User: The target is an alkylhydroperoxidase AhpD family core domain protein from Corynebacterium.

Target sequence: MNSINLNRTHKTFSASAVALEATARRVDKDTRLTVQLRASFINNCRYCIELHSCEAGKRGWDDNRIALLRDTRPGDWSATDLSDDTVLVLEFTDMGTRLSEIEPHQREVLIQRVVDRFGVNGASDLITAITAINMWNRISVLSGK

Starting binder: DLDEFLDFLFELLGFEDLSEDEKELLREIIFQFGFDPSDPEDLKEMKKMFKVVLKVYRKFFKR

How does this 63-residue minibinder sit on the target?

Advisor: It has no reliable placement. All structures and effects on binding described here are computed, not measured. Each mutant is compared with the template, meaning the best design so far.

User: What does F35L, in a binder loop, do?

Advisor: Predicted binding is unchanged. The leucine only grazes target N7, and the starting design remains the template.

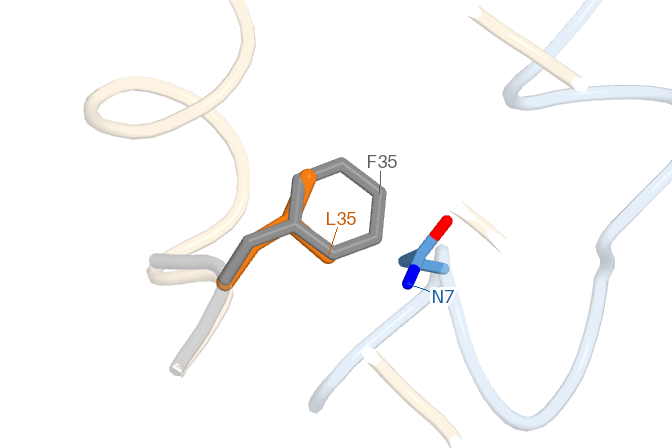
F35L near target N7, with the old side chain gray, the new one orange and target residues blue. Only one of the repeated predictions is pictured each time, with dashes for its possible hydrogen bonds; the discussion ignores those that don't recur across predictions.

User: And F31W, in helix 2?

Advisor: The calculation has no preference. With the larger ring, the binder still lacks a settled position.

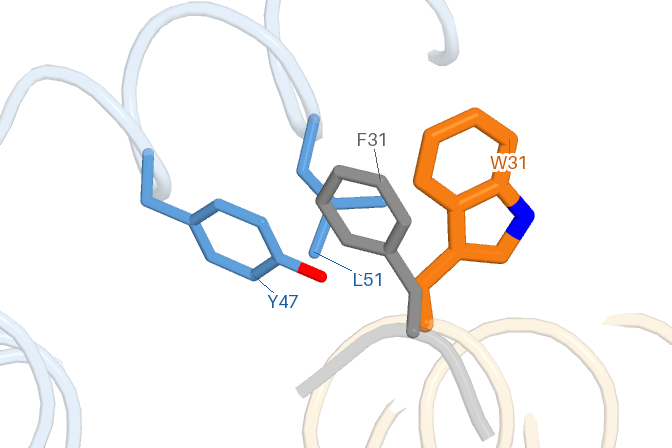
F31W with target Y47 and L51.

User: What about F31M/Y57V, in helices 2 and 3?

Advisor: This mutant is predicted to bind about the same. Replacing both aromatics with aliphatic side chains leaves the placement uncertain, so there are no contacts to interpret.

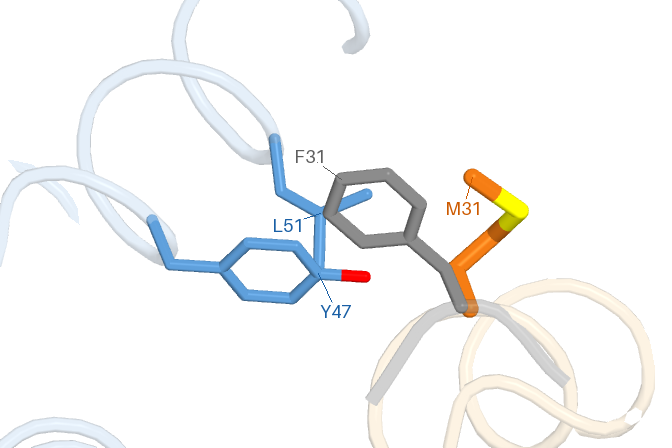
F31M with target Y47 and L51.

User: How does E28D/Q32Y, in helix 2, fare?

Advisor: It is strongly favored by the calculation and becomes the template. The binder now has a defined position. Its Y32 packs against target C48, L51, H52 and W136 and hydrogen-bonds to H52. Its D28 forms salt bridges with target R25 and R32 and touches L51, though the acidic E21 and E55 are close. A ring with a polar tip plausibly suits this partly hydrophobic patch, and a short acid suits the arginines, but the swaps arrive together, so neither earns sole credit.

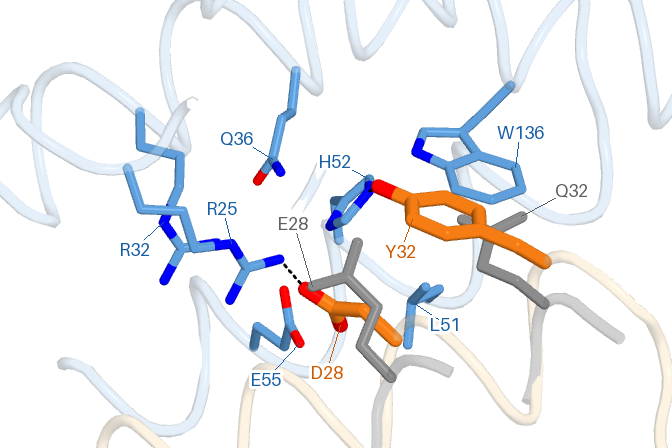
E28D/Q32Y among target R25, R32, Q36, L51, H52, E55 and W136.

User: What happens with R27I/D28Y in that helix?

Advisor: Binding is predicted to weaken greatly. In the template, binder R27 pairs with target E55, despite nearby K58, and D28 pairs with the arginines. The mutant removes both charges and can no longer be placed reliably. Lost charge pairing or added bulk could be responsible.

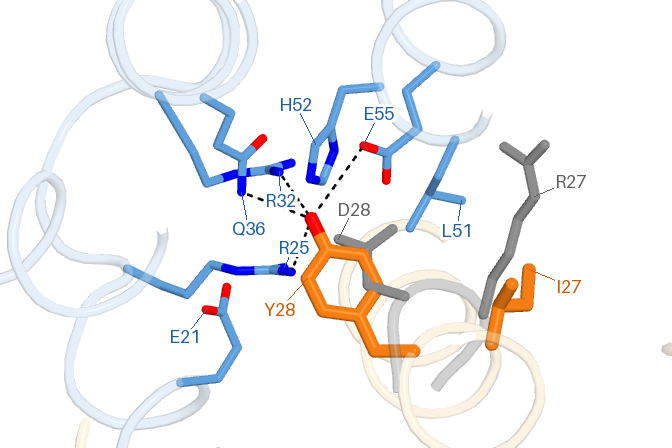
R27I/D28Y with target E21, R25, R32, L51 and E55.

User: And L25I, also in helix 2?

Advisor: It makes no predicted difference. Isoleucine keeps the leucine's packing on target A22 and R25 and adds E21. Elsewhere, binder V52 gains target A19 while binder F60 loses target R26. Either hydrophobic shape seems to fit, and the template keeps leucine.

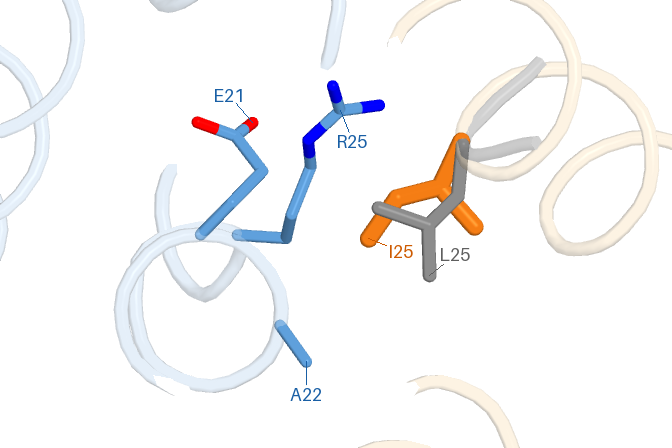
L25I against target E21, A22 and R25.

User: What does I29S do, one turn along?

Advisor: The mutant is predicted to bind worse. Serine still touches target V18, but a small polar group probably covers a valine less well than isoleucine does. Binder L25 gains target E21, while binder Y32 and V56 lose their packing on H52 and A22, respectively.

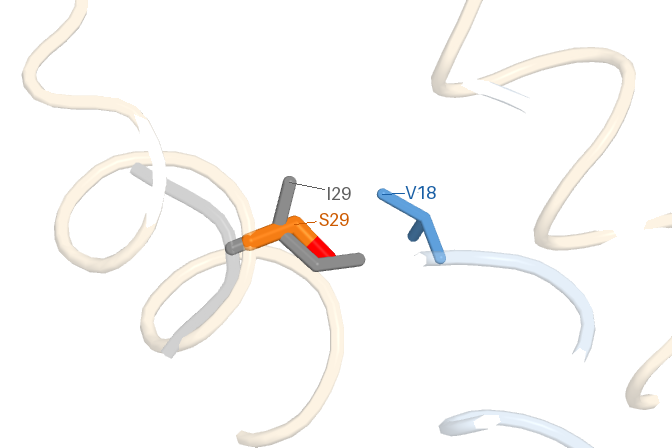
I29S beside target V18.

User: How about E45D, in helix 3?

Advisor: The calculation is indifferent, so the template stays. The shorter acid keeps the salt bridge to target K11 but gives up packing against it, and binder F60 slips off target R26. Side-chain length seems unimportant here.

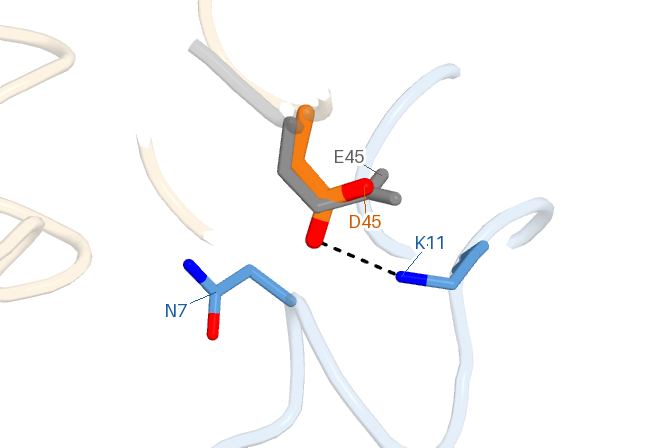
E45D near target N7 and K11.

User: And D28P, in helix 2?

Advisor: It is heavily disfavored by the calculation. The binder's placement becomes uncertain again. Proline cannot reproduce the salt bridges to target R25 and R32, and it lacks the backbone NH that a helix uses, so the cost may reflect both charge and shape.

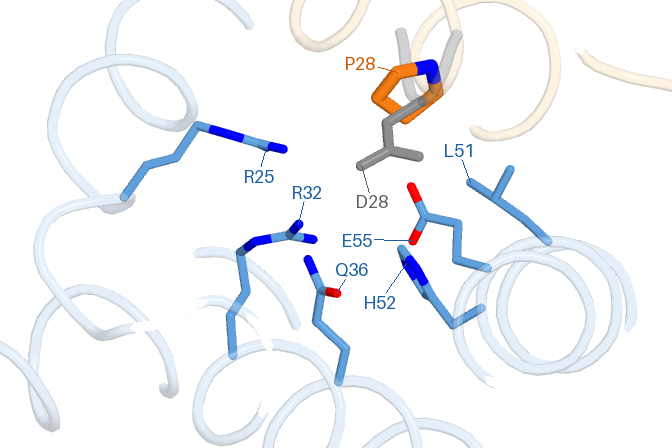
D28P with target R25, R32, L51 and E55.

User: What about V53A, in helix 3?

Advisor: This swap is predicted to strengthen binding and joins the template. Valine packs on target V18, whereas alanine only brushes V18 and A22. Other binder residues gain packing: M49 on target A15, V52 on V18 and Y32 on E21, although F60 loses R26. The smaller side chain may let the helices settle more closely against the target.

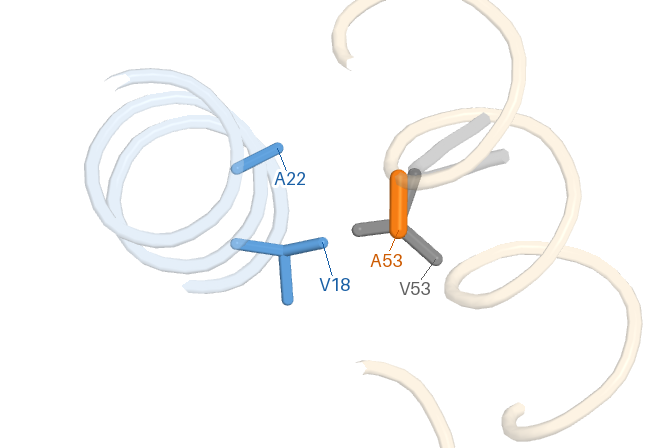
V53A facing target V18 and A22.

User: What does D3Y do in helix 1?

Advisor: Predicted binding holds level, and the swap is not kept. A salt bridge with target K58 becomes packing against the same lysine, and binder E41 loses target R8. This charge pair appears replaceable.

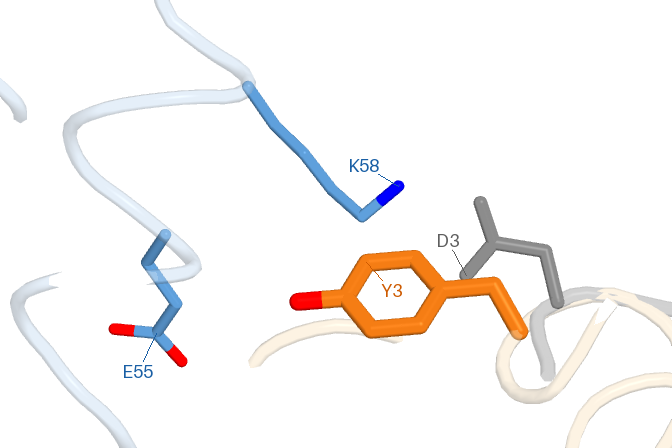
D3Y near target E55 and K58.

User: And D21N/E41K, in helices 2 and 3?

Advisor: The pair is neither favored nor disfavored. Binder N21 skims target R25 and K29 where aspartate had a salt bridge to K29. Binder K41 makes no lasting contact where glutamate packed on target R8. Binder K48 also moves away from the like-charged target K11, which might offset those losses.

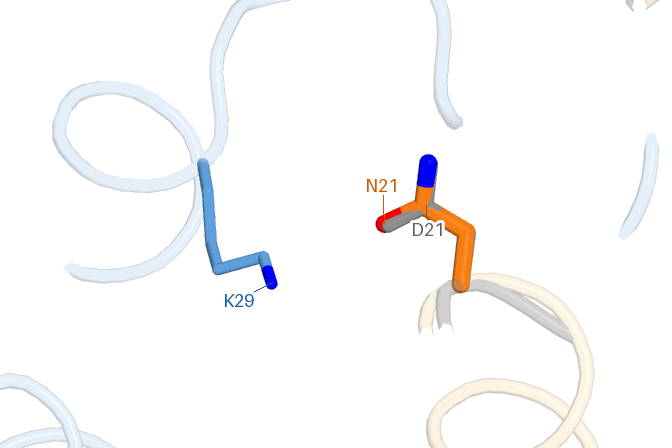
D21N beside target K29.

User: How does D28V/E41D turn out?

Advisor: It is predicted to weaken binding. Binder V28 still packs on target L51 but loses the salt bridge to R25, and D41 does not hold on to target R8. Binder E24 loses its bridge to R32, and Y32 loses E21 and C48, though Y57 gains R25. Since the previous mutant tolerates a change at 41, position 28 is the likelier cause, but it is not isolated.

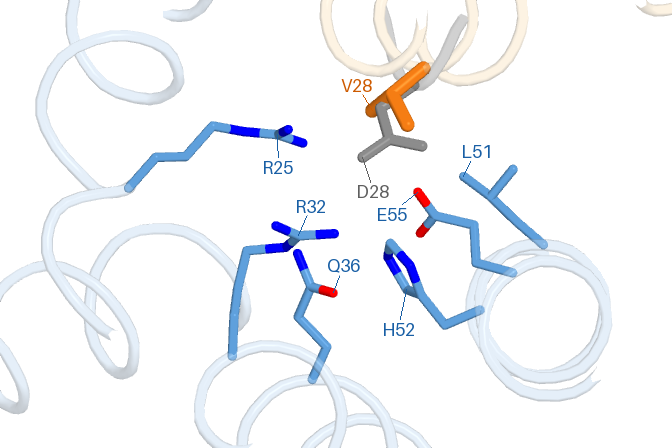
D28V with target R25, R32, L51 and E55.

User: What about E45A, in helix 3?

Advisor: No change in binding is predicted. Alanine gives up both the salt bridge and the packing with target K11 and only grazes N7. Binder Y32 and E41 lose target E21 and R8, while binder K48 leaves K11. The acid at 45 looks dispensable, though the template retains it.

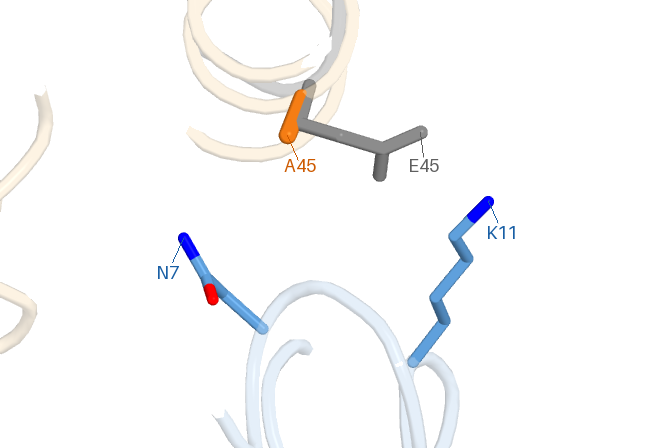
E45A near target N7 and K11.

User: And R27Y/A53L, in helices 2 and 3?

Advisor: This mutant is predicted to bind far worse. Binder Y27 trades the salt bridge with target E55 for packing on L51, and L53 packs on target V18. Binder F31 gains Y47, but Y32, E41 and E45 lose packing on target E21, R8 and K11. Renewed bulk at 53 and lost charge at 27 are both plausible causes.

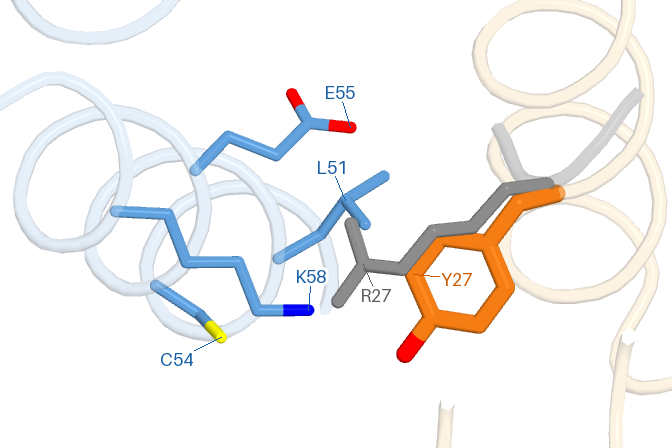
R27Y with target L51, C54, E55 and K58.

User: What happens with E24I, in helix 2?

Advisor: The calculation rates it much like the template, which stays. Salt bridges to target K29 and R32 give way to glancing contact with R25, R32 and E55, while binder Y57 gains packing on R25. The contacts do not clearly explain why losing those bridges costs nothing.

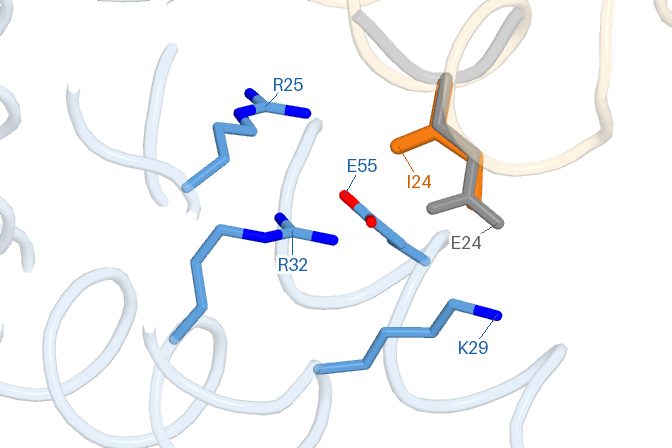
E24I among target R25, K29, R32 and E55.

User: How about F60E, near the end of helix 3?

Advisor: It is favored by the calculation and is carried into the template. Phenylalanine only brushes target T23 and R26, whereas glutamate packs on both and forms a salt bridge with R26. A flexible acid appears to suit this polar, positively charged spot better than a ring.

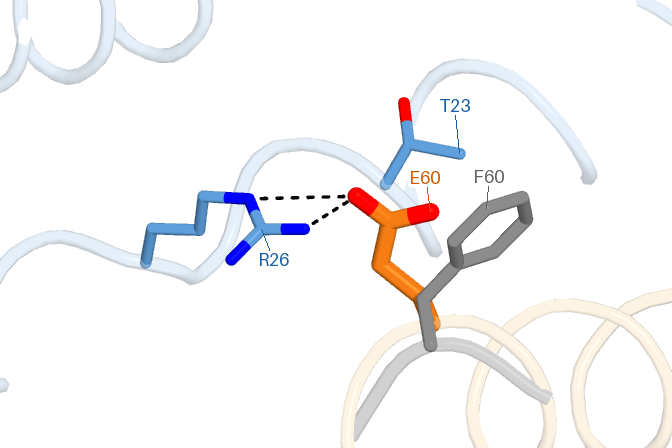
F60E against target T23 and R26.

User: And Y32L, in helix 2?

Advisor: Weaker binding is predicted. Here the template's tyrosine packs on target E21, C48, L51, H52, I133 and W136, with hydrogen bonds to Q36 and H52. Leucine keeps only L51 and W136. This single swap shows that tyrosine contributes, probably through both its ring and its hydroxyl.

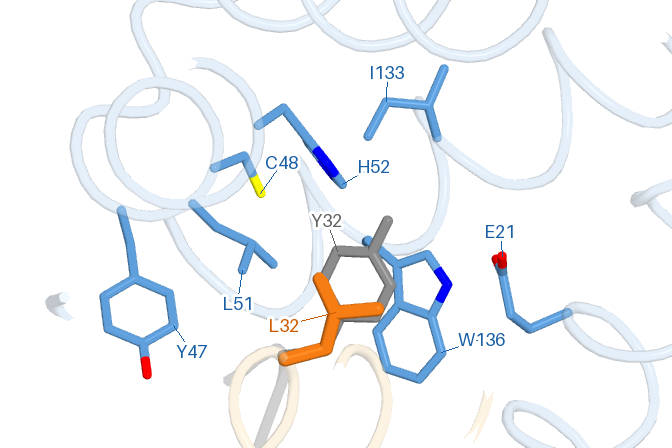
Y32L with target E21, C48, L51, H52, I133 and W136.

User: What does L25M/Y32I do in the same helix?

Advisor: The calculation disfavors it. Like leucine, binder I32 reaches only target L51 and W136, without the hydrogen bonds. Binder M25 keeps target A22 and R25 but loses E21. Charge pairs shift too: binder D21 leaves K29 for R25 and R32, and D28 loses R32. Removing tyrosine could account for the result, but the methionine's share is unknown.

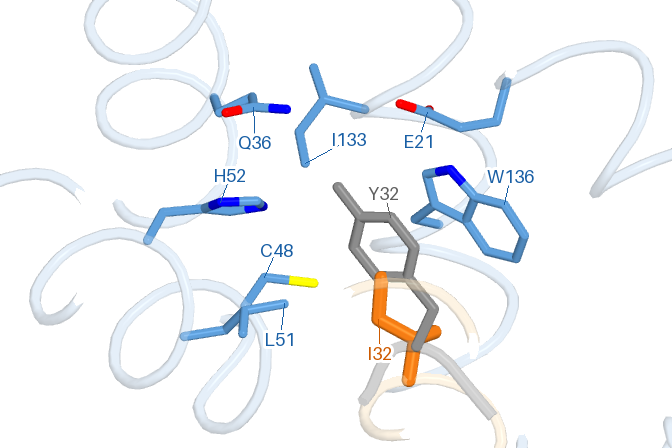
Y32I with target Q36, C48, L51, H52, I133 and W136.

User: Which design is best overall?

Advisor: The template carrying E28D/Q32Y/V53A/F60E. It is predicted to bind far better than the start and has a confidently modelled interface.

Final binder: DLDEFLDFLFELLGFEDLSEDEKELLRDIIFYFGFDPSDPEDLKEMKKMFKVALKVYRKEFKR

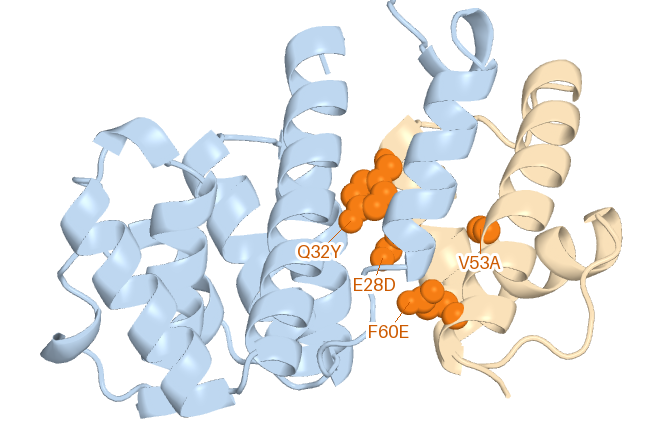
The final complex, with the target pale blue, the binder pale orange and side chains that differ from the start as orange spheres.

User: What does this target want from a binder?

Advisor: The predictions favor an interface carried by helices 2 and 3. At binder position 32, they favor tyrosine, packing among target L51, H52 and W136 and hydrogen-bonding to Q36 and H52. They favor aspartate at 28, facing target R25 and R32, and glutamate at 60, facing R26. Arginine at 27, opposite target E55, seems worth keeping, although it is only ever swapped alongside another residue.

Around target V18 and A22, the calculation prefers a close hydrophobic fit: isoleucine at binder 29, leucine or isoleucine at 25, and a small alanine at 53. Binder F33, M49, V52 and V56 also pack along this target helix, but no mutant tests them. The acids at binder 3, 21, 24, 41 and 45 appear more forgiving, so a salt bridge is not always a requirement.

The predictions argue against leucine or isoleucine at 32, serine at 29, extra bulk at 53, and losing the acid at 28, especially to a helix-disrupting proline.